The target is the ribose-5-phosphate isomerase RpiA from Paenibacillus.

Target sequence: MRIRAVASSAASEELAVQLGIPIVPFAGVDEIDMTIDGADEVDACFNLIKGGGGALLREKILAANSRKLVIIVDETKQVERLGKFPLPVEIIPFAAQLTLRQLRKLGCDPEIRTAAGGQNFITDNDNLIADCRFGAISDPKETSLALNRIPGVVENGLFCAMTDTLIVGHADGRVTAADRP

Starting binder sequence: MDDDDDDIERLIEMGKLFFRFKKSNKGSSSEAQLLFMKKLMELAIEIFEDDDDDEEVYVAVSFKF

All structures and binding effects described here are computed, and however plausible, none has been measured.

## Variant 1: position 56

Mutating glutamate 56 to aspartate, in the binder's strand, leaves predicted affinity essentially unchanged. The shorter acid keeps the salt bridge to target Arg2 and adds one to Arg4, so either carboxylate seems to suit this basic patch.

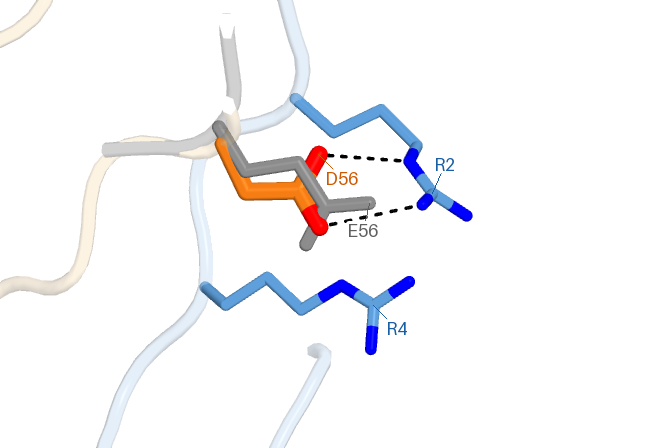
Glutamate 56 to aspartate beside target Arg2 and Arg4, with the old side chain gray, the new one orange and target residues blue. Dashes in these pictures mark polar contacts in a single prediction; some don't hold up in repeat predictions, and the text doesn't count them.

## Variant 2: positions 18, 47 and 63

Changing phenylalanine 18 to aspartate, isoleucine 47 to lysine and phenylalanine 63 to tryptophan brings a large predicted loss. The original residues lie against target Ile72, Met34 and the Ile36–Asp37 pair, respectively. The variant cannot be placed reliably, perhaps because charges now face hydrophobic surface, and is set aside.

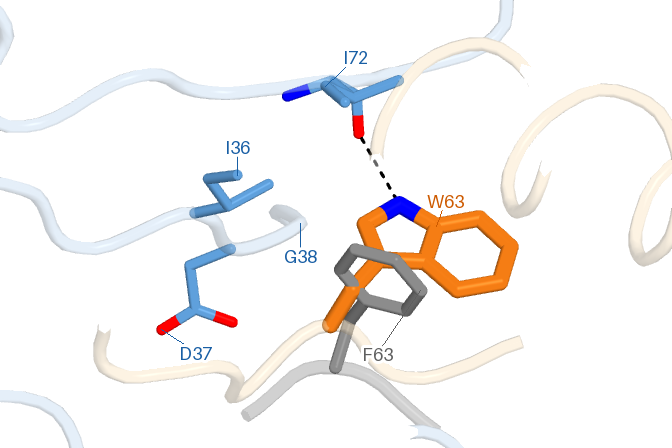
Phenylalanine 63 to tryptophan, with target Ile36, Asp37, Gly38 and Ile72.

## Variant 3: positions 11, 12 and 34

With leucine 11 to tyrosine, isoleucine 12 to leucine and leucine 34 to methionine, the binder scores level with the working design. Its Tyr11 hydrogen-bonds to target Lys68, Leu12 reaches target Ala177, and Met34 adds target Ser12. Packing lost elsewhere may offset these additions.

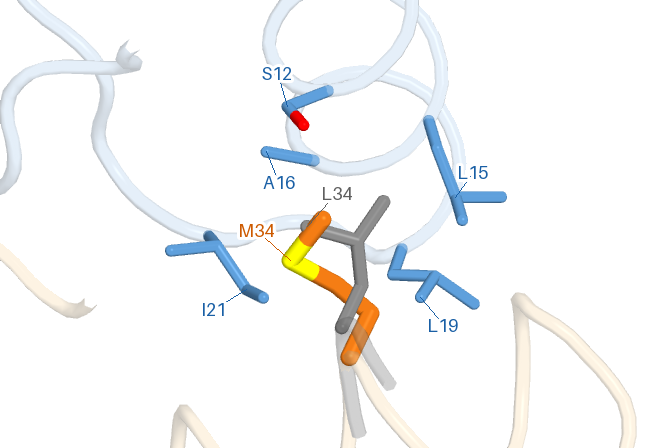
Leucine 34 to methionine, with target Ser12, Leu15, Ala16, Leu19 and Ile21.

## Variant 4: positions 12, 34 and 58

Computed binding holds steady after mutating isoleucine 12 to threonine, leucine 34 to phenylalanine and tyrosine 58 to arginine. Both helical positions lose packing. In the strand, Arg58 trades the ring's contacts with target Arg4, Val6, Val24 and Val29 for a salt bridge to target Asp30. Its backbone hydrogen bonds survive, which may explain the tolerance.

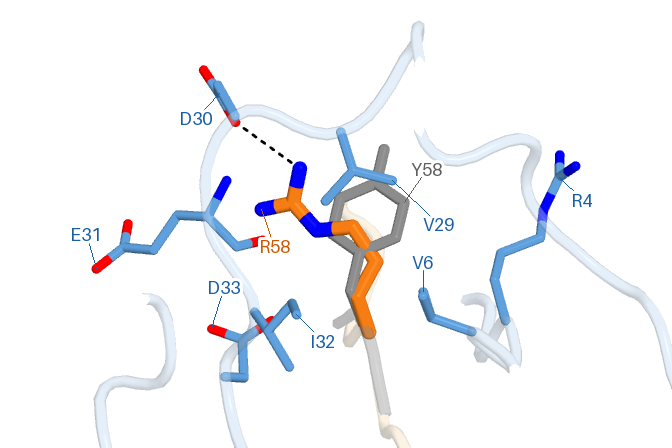
Tyrosine 58 to arginine, with target Arg4, Val6, Val29 and Asp30.

## Variant 5: position 53

Aspartate 53 to tyrosine makes no appreciable difference to predicted affinity. This binder loop residue holds target Met1 through a backbone hydrogen bond, which either side chain permits.

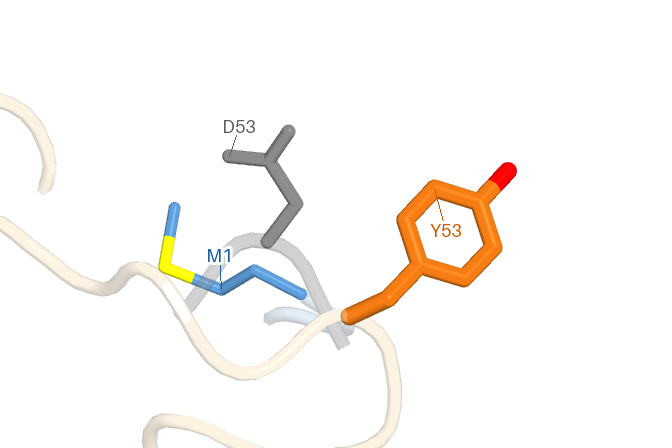
Aspartate 53 to tyrosine beside target Met1.

## Variant 6: positions 12, 53 and 55

The combination of isoleucine 12 to leucine, aspartate 53 to valine and glutamate 55 to glycine scores on a par with the working design. The binder's Leu12 again reaches target Ala177. In the loop, Val53 only grazes target Met1, while Gly55 preserves the backbone bond to target Arg2, suggesting that these loop side chains contribute little.

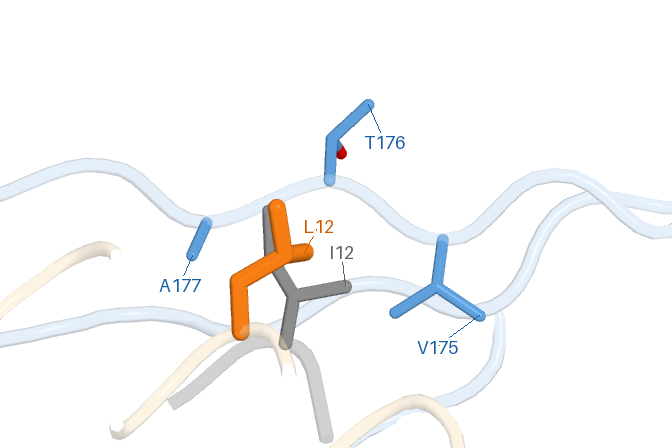
Isoleucine 12 to leucine, with target Val175, Thr176 and Ala177.

## Variant 7: positions 15, 45 and 48

Predicted affinity falls sharply with glycine 15 to aspartate, isoleucine 45 to leucine and phenylalanine 48 to isoleucine. No dependable binding mode emerges, and the working design stands. Its Gly15 sits near target Ile167 and Val175, where aspartate might bury a charge. Disturbed packing of binder positions 45 and 48 around target Met1, Ile3 and Met34 could also be responsible.

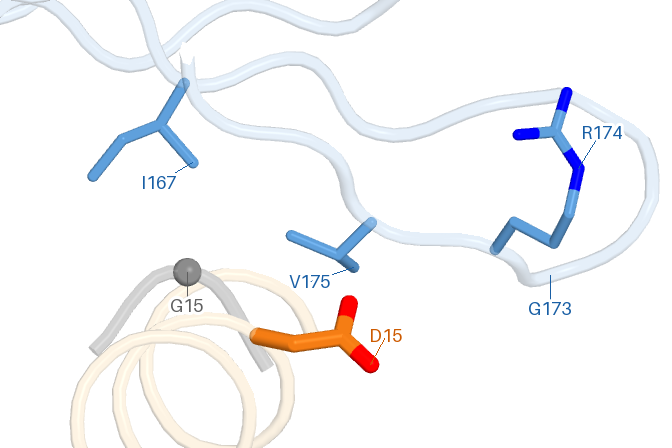
Glycine 15 to aspartate, laid onto the earlier design's pose, with target Ile167, Gly173, Arg174 and Val175.

## Variant 8: position 19

Phenylalanine 19 to tryptophan, in the first helix, is expected to reduce affinity. The larger ring leaves target Ile72, Val73 and Asp74 for His170, Ala171 and Gly173, and binder Ile12 loses target Val175 and Thr176. The extra bulk probably unseats the helix, and the mutation is not kept.

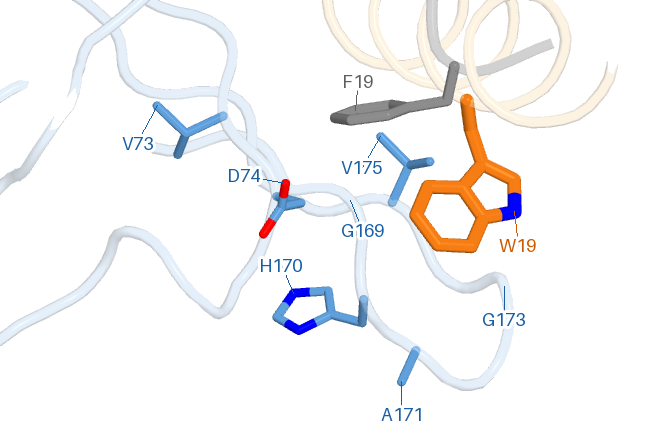
Phenylalanine 19 to tryptophan, with target Val73, Asp74, Gly169, His170, Ala171 and Gly173.

## Variant 9: positions 18, 44 and 63

Computed binding goes down with phenylalanine 18 to histidine, alanine 44 to glycine and phenylalanine 63 to methionine, so none is retained. The binder's His18 still meets target Ile72 but is more polar, and Met63 exchanges target Ile36 and Asp37 for Ser12. Glycine, which makes little contact, may also loosen the second helix.

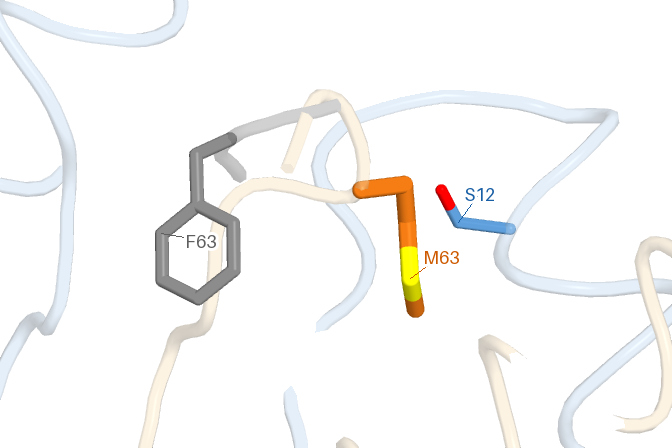
Phenylalanine 63 to methionine near target Ser12, with the old binder laid onto the new pose.

## Variant 10: positions 11, 34 and 45

Mutating leucine 11 to asparagine, leucine 34 to isoleucine and isoleucine 45 to valine yields neither a predicted gain nor a loss. The binder's Asn11 gives up target Val70, Ile34 swaps target Ile21 for Ser12, and Val45 keeps target Met1 and Ile3. A new salt bridge from binder Lys64 to target Glu59 may compensate for the thinner packing.

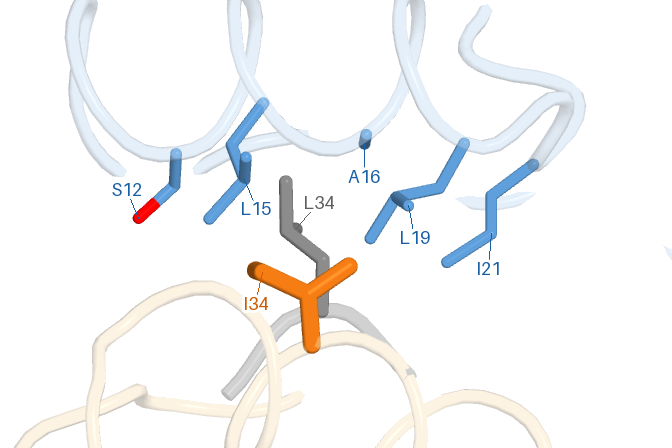
Leucine 34 to isoleucine, with target Ser12, Leu15, Ala16, Leu19 and Ile21.

## Variant 11: positions 31, 59 and 63

Glutamate 31 to aspartate, valine 59 to phenylalanine and phenylalanine 63 to glutamine leave computed binding about where it was. The binder's Phe59 gains hydrophobic contact with target Ile3 and Met34. That may balance Asp31 losing target Leu19 and Gln63 moving from target Ile36 and Asp37 to Ala11 and Ser12.

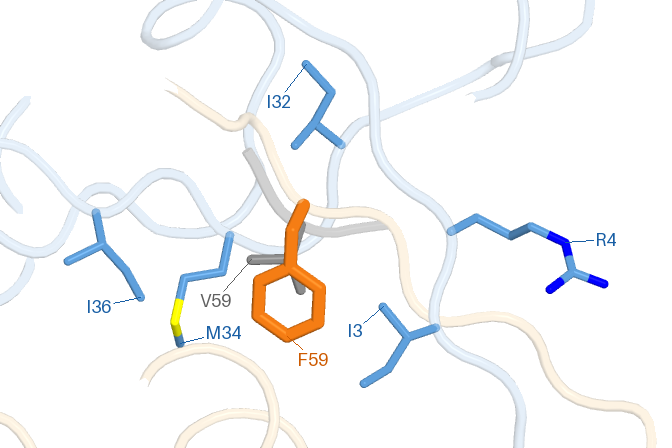
Valine 59 to phenylalanine, with target Ile3, Arg4, Ile32, Met34 and Ile36.

## Variant 12: positions 18, 31 and 63

A variant carrying phenylalanine 18 to asparagine, glutamate 31 to arginine and phenylalanine 63 to methionine scores below the working design and is dropped. Its Asn18 and Arg31 still touch target Ile72 and Leu19, respectively, but Met63 finds no stable partner. As in variants 2 and 9, both phenylalanines go together, so their roles cannot be separated.

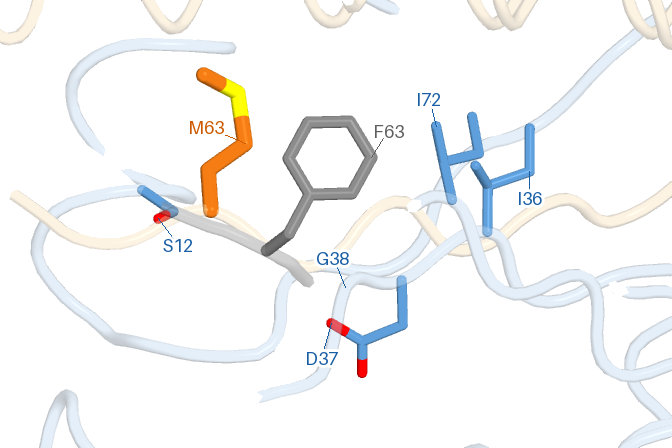
Phenylalanine 63 to methionine, with target Ser12, Ile36, Asp37, Gly38 and Ile72.

## Variant 13: position 11

On its own, leucine 11 to tyrosine gives a predicted gain and enters the working design. From the first helix, the ring keeps leucine's contacts with target Val70, Thr165 and Ile167 and extends to Met34, while the hydroxyl can hydrogen-bond to target Lys68. Tyrosine thus appears to suit a hydrophobic patch with a polar rim. In variant 3 it lacks the contact with target Met34, and the accompanying mutations may mask its benefit.

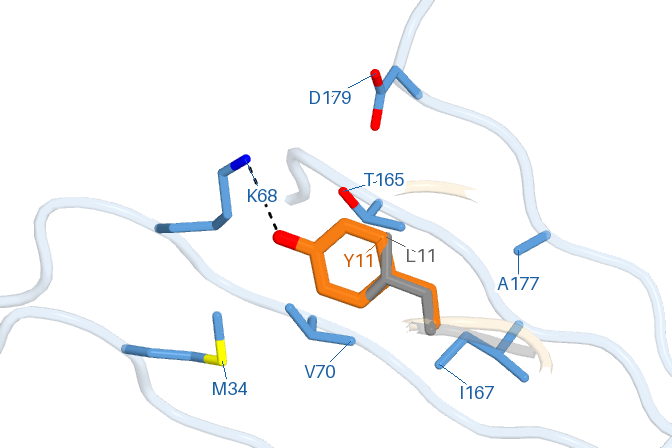
Leucine 11 to tyrosine, with target Met34, Lys68, Val70, Thr165 and Ile167.

## Variant 14: positions 19, 37 and 56

Predicted affinity rises with phenylalanine 19 to isoleucine, methionine 37 to arginine and glutamate 56 to aspartate, and all are carried forward. The smaller Ile19 rests on target Gly169 and Gly173, while binder Phe18 takes over target Val73 and Asp74. The binder's Arg37 only brushes target Ala11 and Leu15, and Asp56 pairs with both target Arg2 and Arg4. Since that aspartate is neutral alone in variant 1, repacking of the first helix is a plausible but untested explanation.

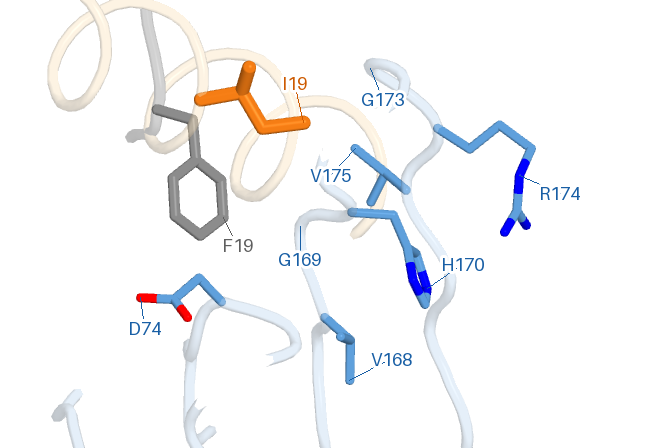
Phenylalanine 19 to isoleucine, with target Asp74, Gly169, His170 and Gly173.

## Variant 15: position 59

With valine 59 to lysine, computed binding goes down steeply, and valine stays. The lysine forms a salt bridge to target Asp33 and lies along Met1 and Ile3, but neighboring binder Val57 loses those two hydrophobic partners. Bringing a charge into this nonpolar site probably disturbs the strand by more than the ion pair repays.

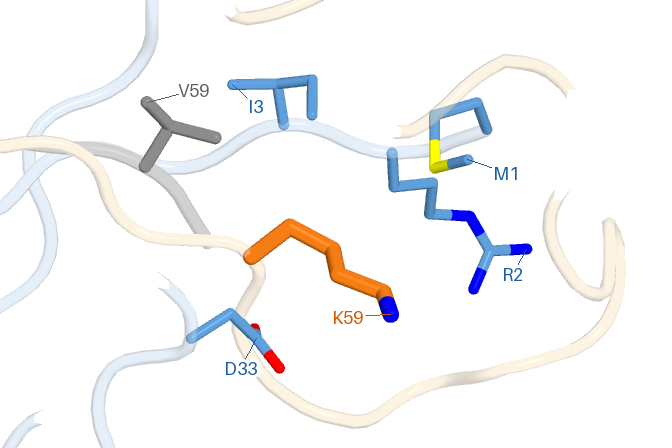
Valine 59 to lysine, with target Met1, Arg2, Ile3 and Asp33 and the old binder laid onto the new pose.

## Variant 16: positions 59, 62 and 64

Together, valine 59 to leucine, serine 62 to glycine and lysine 64 to histidine are expected to enhance affinity, and they join the working design. The binder's Leu59 packs against target Ile3 and Met34 and adds a backbone bond to Val6. Its Gly62 gives up a hydrogen bond to target Asp37, while His64 bonds to the backbone of target Gly38 and touches Gly53. Binder Phe63 now meets the target helix at Ala55, Arg58 and Glu59. Both strand packing and the rearranged tail may contribute.

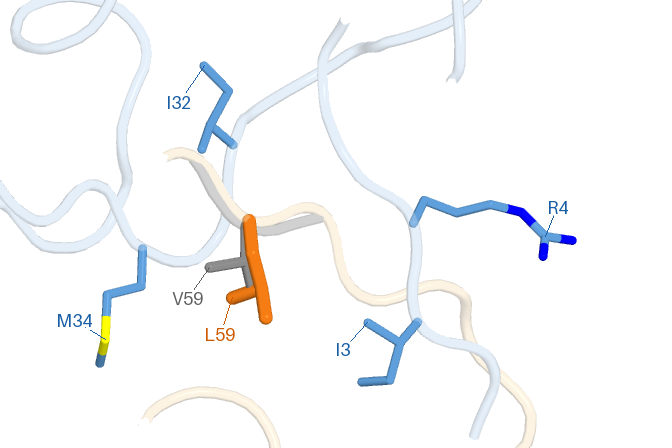
Valine 59 to leucine, with target Ile3, Arg4, Ile32 and Met34.

## Variant 17: positions 38, 48 and 61

Lysine 38 to tryptophan, phenylalanine 48 to valine and valine 61 to tryptophan produce a predicted loss and are discarded. The binder's Trp38 shifts from target Leu15 and Leu19 to Ile21 and Pro22, Val48 scarcely reaches target Met34, and Trp61 meets target Ala5. Binder Met41 also loses target Leu15 and Leu19, suggesting that the second helix is displaced.

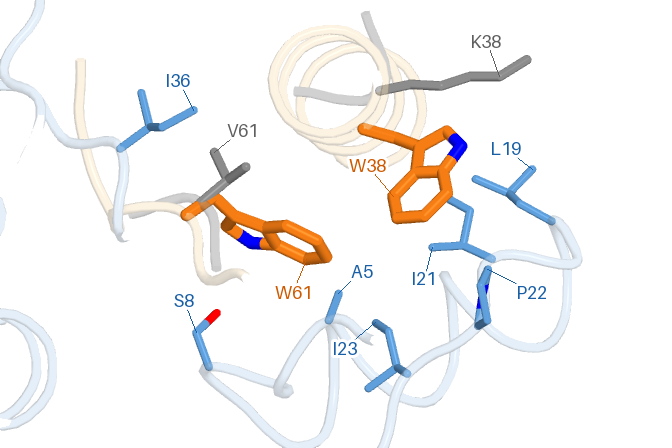
Valine 61 to tryptophan and lysine 38 to tryptophan, with target Ala5, Leu19, Ile21 and Pro22.

## The final design and the target's preferences

Variant 16, which includes the mutations of variants 13 and 14, is the best overall. It scores far above the starting binder, with a confidently modelled interface.

Final sequence: MDDDDDDIERYIEMGKLFIRFKKSNKGSSSEAQLLFRKKLMELAIEIFEDDDDDEDVYLAVGFHF

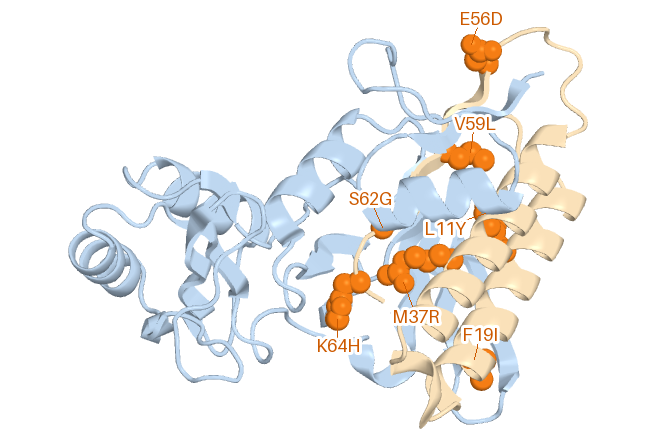
The final complex, with the target pale blue, the binder pale orange and side chains that differ from the start as orange spheres.

The predictions favor a binder strand, running through positions 57 to 60, whose backbone pairs with target Arg2–Val6 and Asp33–Ile36. Along it, they favor an acid at 56 facing the target's arginines and a hydrophobic residue such as leucine at 59. In the first helix they favor tyrosine at 11, phenylalanine at 18 over target Ile72, and a residue smaller than tryptophan at 19. The second helix offers nonpolar surface to target Leu15, Leu19, Ile3 and Met34, with Phe48 apparently worth keeping, and the tail anchors through Phe63 and His64. Binder positions 12, 34, 53 and 55 seem permissive.

The clearest things to avoid are lysine at 59 and tryptophan at 19, each a predicted loss alone. Polar residues at 18, aspartate at 15 and smaller side chains at 48 are also suspect, though only tested alongside other mutations.